# Fitting a nanobody to the toxin RelE

The site on the addiction module toxin RelE, from Bacteroidota, posed a mixed chemical problem. Nonpolar side chains lay among polar and charged ones, spread over helices, loops and a strand. A binder had to cover the oily groups without stripping water from polar groups it could not satisfy.

Target sequence: MRVHLIKRQTIELFVAKNARGRSSFQNWLTVVKFADWNKPEDIRKTFGAADLLGNGSERVVFDLGGNNYRLICKYVFGERQVHLFVCWIGTHAEYDKLCADNQQYNINSY

Starting nanobody: EVQLVESGGGLVQPGGSLTLSCAASGSISSFYLMAWYRQAPGKKRELVAGISSSGRTGYMDSVKGRFTISRDNAKNSVYLQMNSLRAEDTAVYYCAAIYSEDSFPRFYWGQGTLVTVSS

Structure prediction before any mutation:
């Protein structure tokens, strides 16, 4: 199934404020544009470092910018396409703090 | 290691056509994506068109209906047919091969071929 990225503009706004990550996020956008996912495990075949979160969250964490950034998305496998919602973007250090508070499963900044 | 060599760039009048070619040193079916990018002077490099290993294609909005990406696996080549060319299509065009199995997507680039659209 094709991937429908929702709230793509949040990535563009983040990149405008964080120019160091621009190429990595643009590359991620390109790879996602051509993705064909039928189940959550397919995400990890496309992005080997992706972390499928547990606890029924239906969330995945992407590692971008040579480990400088983290992107949390929620996925919904529909009948014809996968909906991918941007939930949170931040630095690796901000993500570690988020995880220390167990917020990675629930945070939704957008 | 993969090597990519573009050809087919040149000077063309508005409304004209060009075919860009990209020859790869290895099998193109082994990559996640083969793509054409372009970079105009003072602009960021941008995706123009892509073709996946399964043959799925995608285009940027401004070239849809004018440009067609295709591939020939036997020749390890990817093509960009550019029709109804406009001055805004003037750029250096780059072939890219994208490998996605690592932690980060890995991009391999050709040297580029110049397309100039001018009367």
């Amino acid at each position: 199934m094709r991937v429908h990225l929702i709230k793509r503009q949040t990535i563009e706004l983040f990149v405008a404020k964080n120019a160091r990550g621009r190429s990595s996020f643009q590359n991620w956008l390109t790879v996602v544009k051509f993705a064909d996912w039928n189940k959550p495990e397919d995400i990890r075949k496309t992005f080997g470092a992706a972390d499928l979160l547990g606890n029924g969250s239906e969330r995945v964490v992407f590692d971008l910018g040579g480990n400088n950034y983290r992107l949390i998305c929620k996925y919904v496998f529909g009948e014809r396409q996968v909906h991918l919602f941007v939930c949170w973007i931040g630095t690796h250090a901000e993500y570690d703090k988020l995880c220390a508070d167990n917020q990675q499963y629930n945070i939704n900044s957008y | 290691e993969v090597q990519l060599v573009e050809s087919g760039g040149g000077l063309v009048q508005p409304g004209g056509s060009l075919t860009l070619s990209c020859a790869a040193s290895g099998s193109i079916s082994s990559f996640y994506l083969m793509a054409w990018y372009r970079q105009a002077p003072g602009k960021k490099r941008e995706l123009v068109a892509g073709i996946s290993s399964s043959g799925r294609t995608g285009y940027m909005d401004s070239v849809k209906g004018r440009f067609t990406i295709s591939r020939d696996n036997a020749k390890n080549s990817v093509y960009l047919q550019m029709n109804s060319l406009r001055a805004e299509d003037t750029a250096v065009y780059y072939c890219a091969a994208i490998y996605s199995e690592d932690s980060f997507p890995r991009f391999y680039w050709g040297q580029g071929t110049l397309v100039t659209v001018s009367s």

Both the structures and the changes in binding came from computation, not from laboratory measurement. Residues are numbered sequentially along each chain, without an antibody scheme. Every swap was made in the nanobody, starting from the running best.

## S100T and P105A

In CDR3, Ser100 grazed target Lys45, Thr46 and Gly48, while Pro105 rested against target Val31 and Phe47. The variant ranked about level with the start, which remained the running best. Ala105 made only light contact, but Thr100 reached target Val31, and binder Arg56 formed a salt bridge with target Asp36. Gains and losses may have cancelled.

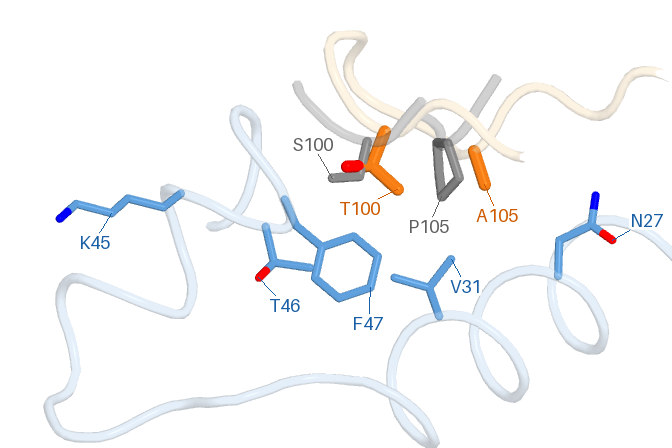
S100T and P105A near target Val31, Thr46 and Phe47, with old side chains gray, new ones orange and target residues blue. The close-ups each come from a single predicted structure, whose polar contacts are dashed; the text counts only contacts that most of the models share.

## R56E and T57S

Arg56 in CDR2 lay against target Arg2, despite their like charges, and hydrogen-bonded to the target's Ala35 backbone. Thr57 brushed target Phe34. Swapping both was predicted to diminish binding sharply. No reliable pose emerged, so any attraction between glutamate and target Arg2 apparently failed to compensate.

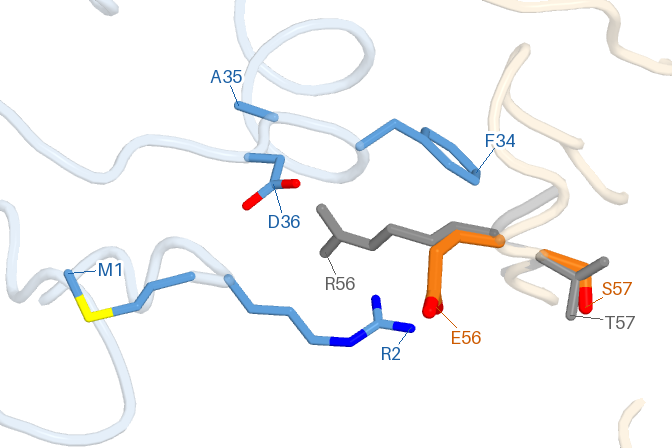
R56E and T57S superimposed on the earlier pose, near target Arg2, Phe34 and Ala35.

## G50S and F107V

Gly50 in CDR2 skimmed target Phe34, and Phe107 in CDR3 leaned on target Asn27. This variant ranked far lower and could not be placed with confidence. Crowding at position 50 or lost aromatic surface at 107 could have been responsible.

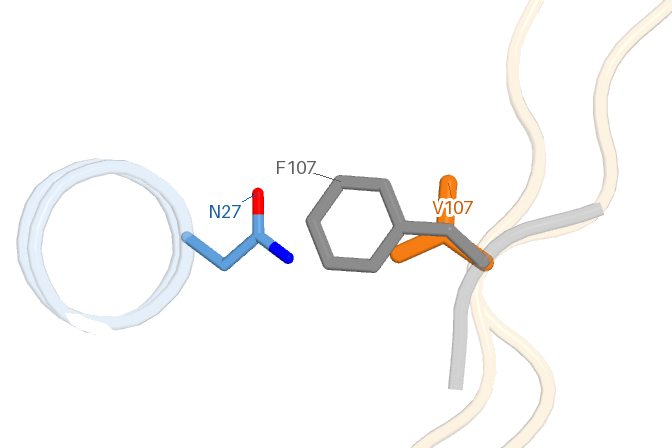
F107V superimposed on the earlier pose, beside target Asn27.

## R56W and F107T

Arg56 had touched target Arg2 and Ala35, and Phe107 target Asn27. By the model, the variant was less likely to bind. Trp56 still met target Arg2, Thr107 hydrogen-bonded to target Asn27, and binder Leu47 and Thr57 gained contacts. The lost bond to the target's Ala35 backbone, or the missing phenyl ring, may have mattered more.

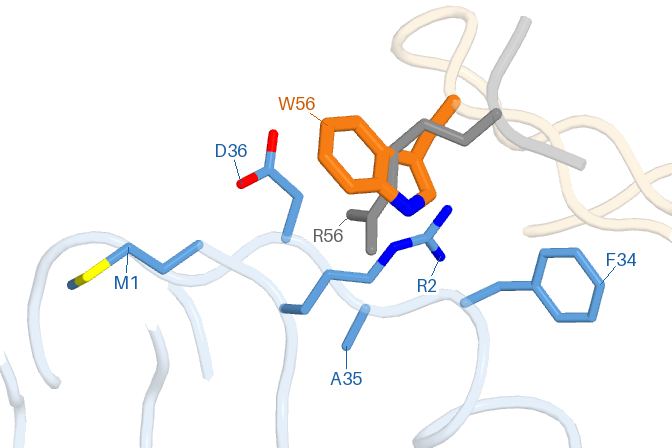
R56W near target Arg2, Phe34 and Ala35.

## R56K and F107D

These swaps kept a positive charge beside target Arg2 and Ala35, and replaced the ring on target Asn27 with an acid. Predicted binding fell steeply, leaving no dependable pose. Lysine cannot reproduce arginine's hydrogen-bond geometry, and aspartate is costly to bury, so either might have hurt.

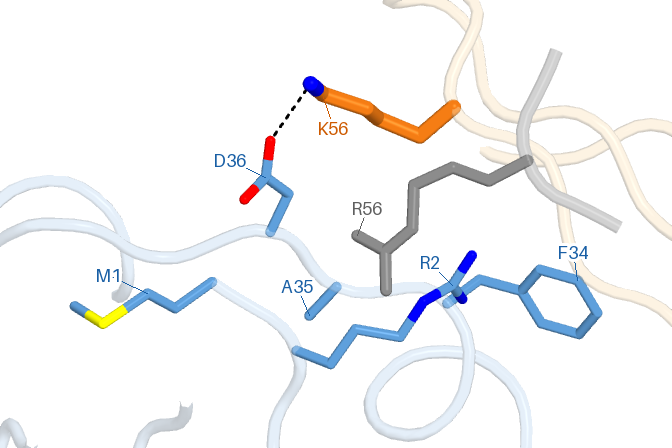
R56K near target Arg2, Ala35 and Asp36.

## G58L and S103N

Gly58 in CDR2 lightly touched target Phe34, as Ser103 in CDR3 did target Ala49 and Asp63. The pair of swaps ranked lower. Yet binder Leu58 and Arg56 now pressed on target Phe34, and Asn103 lay against target Ala49 with a hydrogen bond between their backbones. These added contacts did not explain the decline.

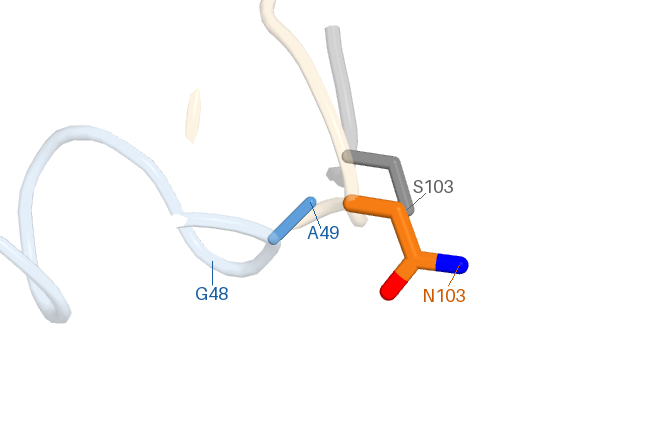
S103N beside target Gly48 and Ala49.

## G50D and G58Y

Both glycines had only fleeting contact with target Phe34. With them replaced, the model judged binding much less likely and found no convincing pose. There may have been too little room around the target's ring for an acid and a bulky aromatic.

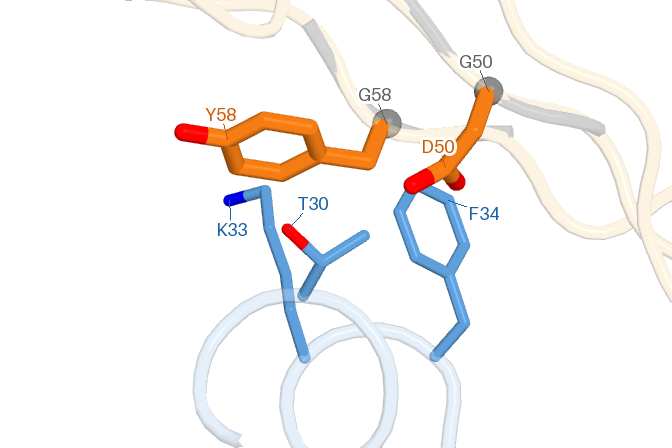
G50D and G58Y superimposed on the earlier pose, near target Thr30, Lys33 and Phe34.

## E101G

Glu101 in CDR3 just reached target Gly48. Its lone swap was predicted to boost binding, and the variant became the running best. Gly101 merely brushed target Lys45, Thr46 and Gly48, while binder Arg56 gained contact with target Phe34. Glycine possibly let the loop settle better, or removed a charge that contributed little.

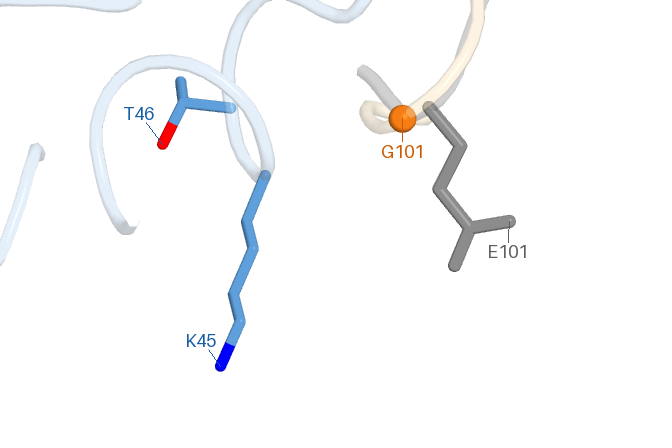
E101G near target Lys45 and Thr46.

## Y32F and S100T

Tyr32 in CDR1 lay against target Val31, Phe34 and Thr46, and hydrogen-bonded to the target backbone at Val31, Phe34 and Ala35. Ser100 by now rested on target Thr46. The variant ranked higher, and both swaps were carried forward. Phe32 covered target Val31, Phe34 and Ala35 without those bonds, and Thr100 stayed on target Thr46. Binder Phe104 reached target Ala49, while binder Leu47 left target Thr30. Tyrosine's hydroxyl may not have repaid the cost of leaving water, although neither swap was tested alone.

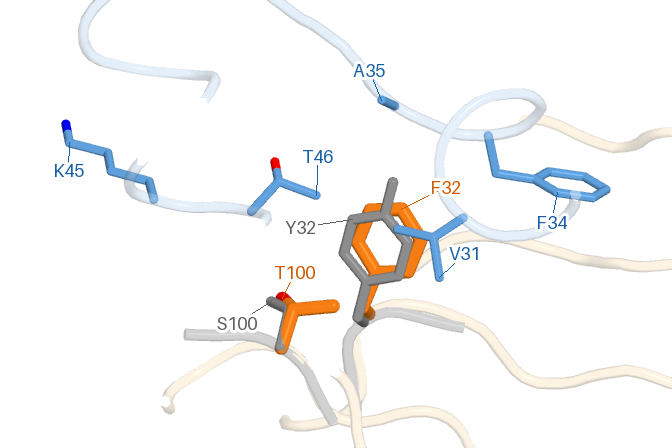
Y32F and S100T near target Val31, Phe34, Ala35 and Thr46.

## G58K and T100N

Gly58 grazed target Phe34, and Thr100 sat against target Thr46. A large drop in predicted binding followed these swaps. Lys58 met target Lys33 and Phe34, and Asn100 bonded to the target backbone at Lys45 and Thr46. However, binder Arg56 lost its bond to target Lys33 and its packing against target Phe34. The new lysine may have displaced it while bringing like charges together.

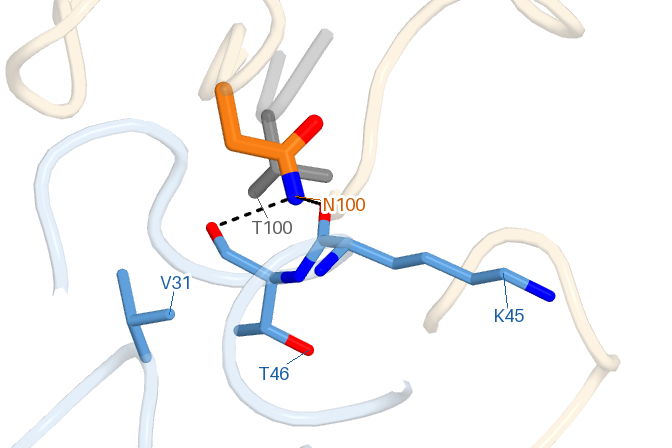
T100N near target Val31, Lys45 and Thr46.

## F32G and G50Q

Phe32 covered target Val31, Phe34 and Ala35, while Gly50 skimmed target Phe34. The variant fell far down the ranking, with no trustworthy pose. Removing the ring probably left a gap, and glutamine may have crowded position 50.

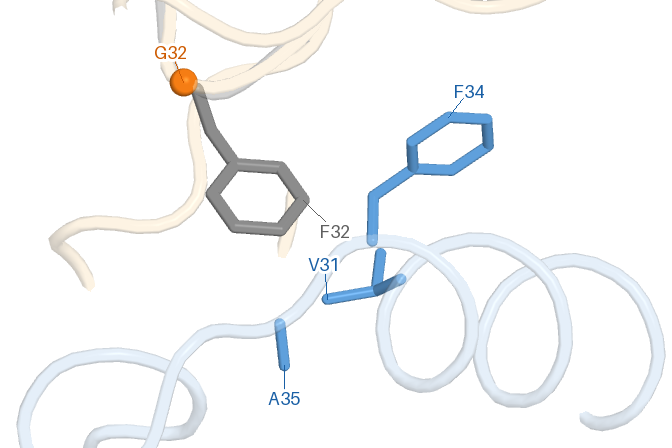
F32G superimposed on the earlier pose, near target Val31, Phe34 and Ala35.

## R56G and P105I

Arg56 touched target Arg2 and Phe34 and bonded to the target backbone from Lys33 to Ala35. Pro105 rested on target Val31 and Phe47. Together the swaps were predicted to diminish binding. Gly56 kept only faint contacts, and Ile105 met target Asn27, Trp28 and Val31 but not Phe47. Binder Thr100 also came away from target Thr46. New contacts along the helix seemingly could not replace those lost.

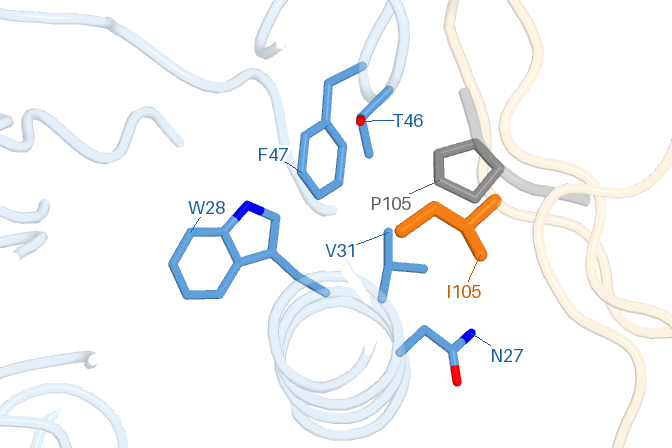
P105I near target Asn27, Trp28, Val31 and Phe47.

## F32P and F104D

Phe32 lay on target Val31, Phe34 and Ala35, and Phe104 in CDR3 on target Ala49 and Asp63. Without these aromatics, the nanobody was far less likely to bind, by the model. Its pose shifted: Pro32 met target Thr46, while Asp104 touched target Leu64 and hydrogen-bonded to target Ser24, Gly65 and Gly66. Lost nonpolar cover, or repulsion from target Asp63, could have driven the move.

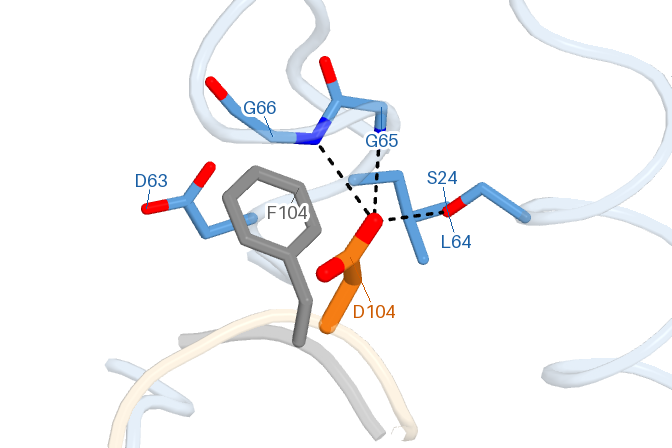
F104D near target Ser24 and Asp63 to Gly66, with the old binder superimposed on the new pose.

## S52T and S103V

Ser52 in CDR2 had no lasting target contact. Ser103 now lay against target Ala49 and made backbone-to-backbone hydrogen bonds with target Gly48 and Ala49. The model rated this variant more likely to bind, making it the running best. Thr52 reached target Phe34, Val103 preserved serine's contacts, and binder Leu47 met target Lys33, whose bond to binder Arg56 was lost. Threonine's extra methyl may have improved packing, or valine may have steadied an extended backbone.

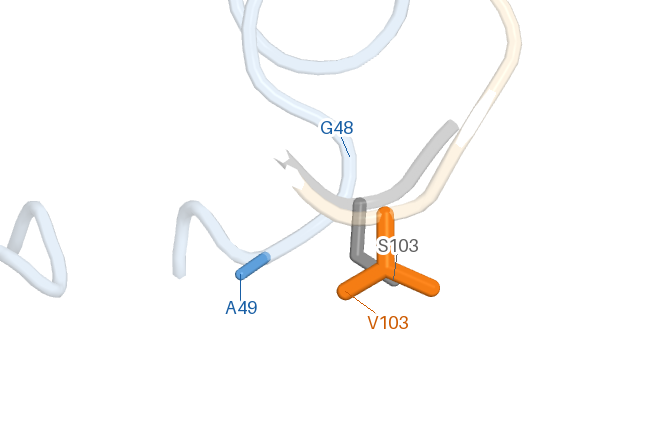
S103V beside target Gly48 and Ala49.

## G58L and F104Y

Gly58 brushed target Phe34, and Phe104 leaned on target Ala49 and Asp63. The result ranked below the running best. Tyr104 added a hydrogen bond to target Asp63, and Leu58 covered target Lys33 and Phe34, while binder Leu47 lost its hold on that lysine. Leu58 had now appeared in two declines, which cast suspicion on it without isolating it.

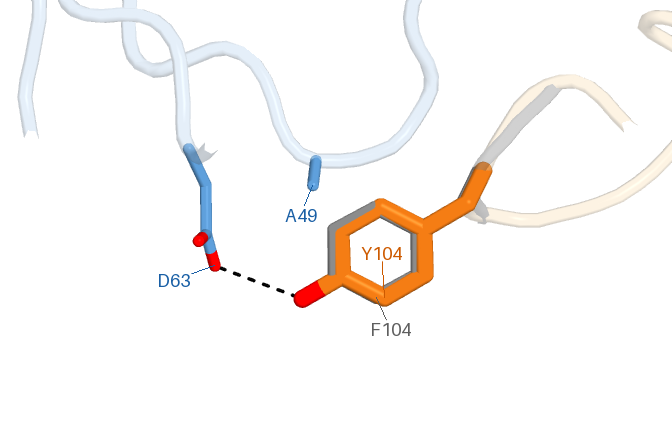
F104Y beside target Ala49 and Asp63.

## L33F and F104K

Binder Leu33 in CDR1 pressed on target Phe34, and Phe104 on target Ala49 and Asp63. These swaps were predicted to diminish binding greatly, and the pose became uncertain. A larger ring may not have fitted at position 33, or lysine may have been a poor substitute for a flat aromatic, even near an acid.

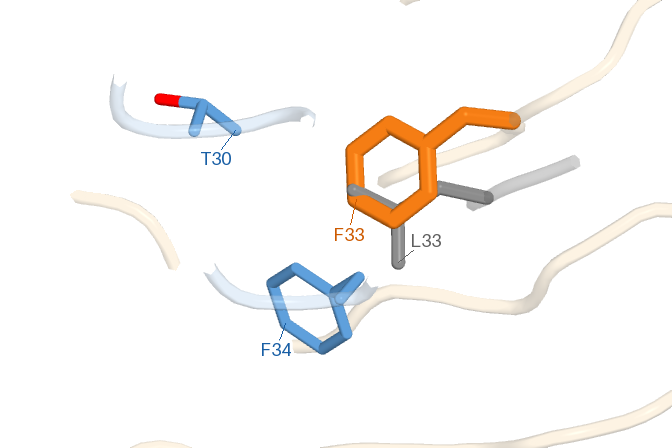
L33F near target Thr30 and Phe34.

## G50W and R56E

Gly50 skimmed target Phe34, while Arg56 lay on target Arg2 and Phe34 and bonded to the target's Phe34 and Ala35 backbone. The variant ranked much lower, with no reliable placement. Tryptophan plausibly overfilled the space, and glutamate could not donate arginine's hydrogen bonds.

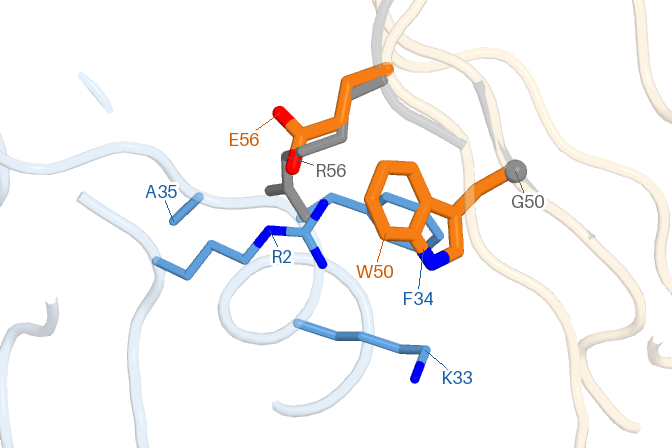
R56E and G50W superimposed on the earlier pose, near target Arg2, Lys33, Phe34 and Ala35.

## Y32F, S52T, S100T, E101G and S103V together

The best design overall carried these five swaps. It ranked far above the start, and its interface was predicted with confidence.

Final sequence: EVQLVESGGGLVQPGGSLTLSCAASGSISSFFLMAWYRQAPGKKRELVAGITSSGRTGYMDSVKGRFTISRDNAKNSVYLQMNSLRAEDTAVYYCAAIYTGDVFPRFYWGQGTLVTVSS

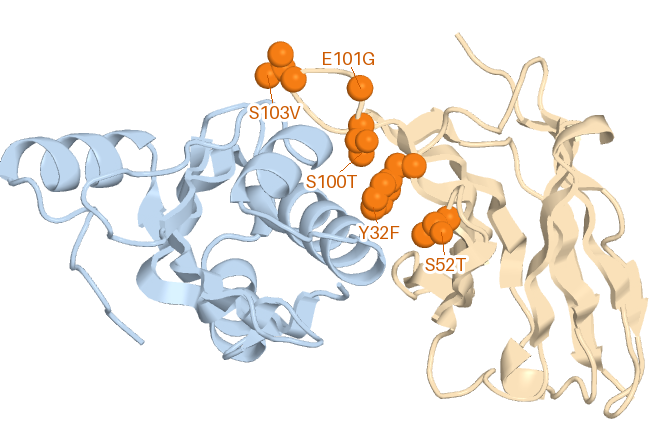
The final complex, with the target pale blue, the binder pale orange and side chains that differ from the start as orange spheres.

## What RelE asked of a binder

The predictions favored a close, largely nonpolar fit around target Val31 and Phe34. Binder Phe32 touched both. Binder Leu33, Leu47 and Thr52 surrounded the target's ring, while binder Pro105 and Phe107 covered the valine and reached target Phe47 and Asn27, respectively.

The favored hydrogen bonds went mostly to the target's backbone. Arginine at binder position 56 bonded to target Phe34 and Ala35, and the main chain of binder Val103 paired with target Gly48 and Ala49. Framework Tyr37 added a bond to target Thr30. The preferred CDR3 also had threonine at 100 against target Thr46, glycine at 101, and phenylalanine at 104 against target Ala49 and Asp63.

The predictions argued against adding side chains at binder Gly50 or Gly58, removing the aromatic ring at 32, or replacing binder Arg56, Phe104 or Phe107. Every such variant ranked lower, though each carried two swaps, so individual blame remained an inference. Extra hydrogen bonds and seemingly complementary charges were unreliable guides, and the predicted gains came from modest changes that left the main packing intact.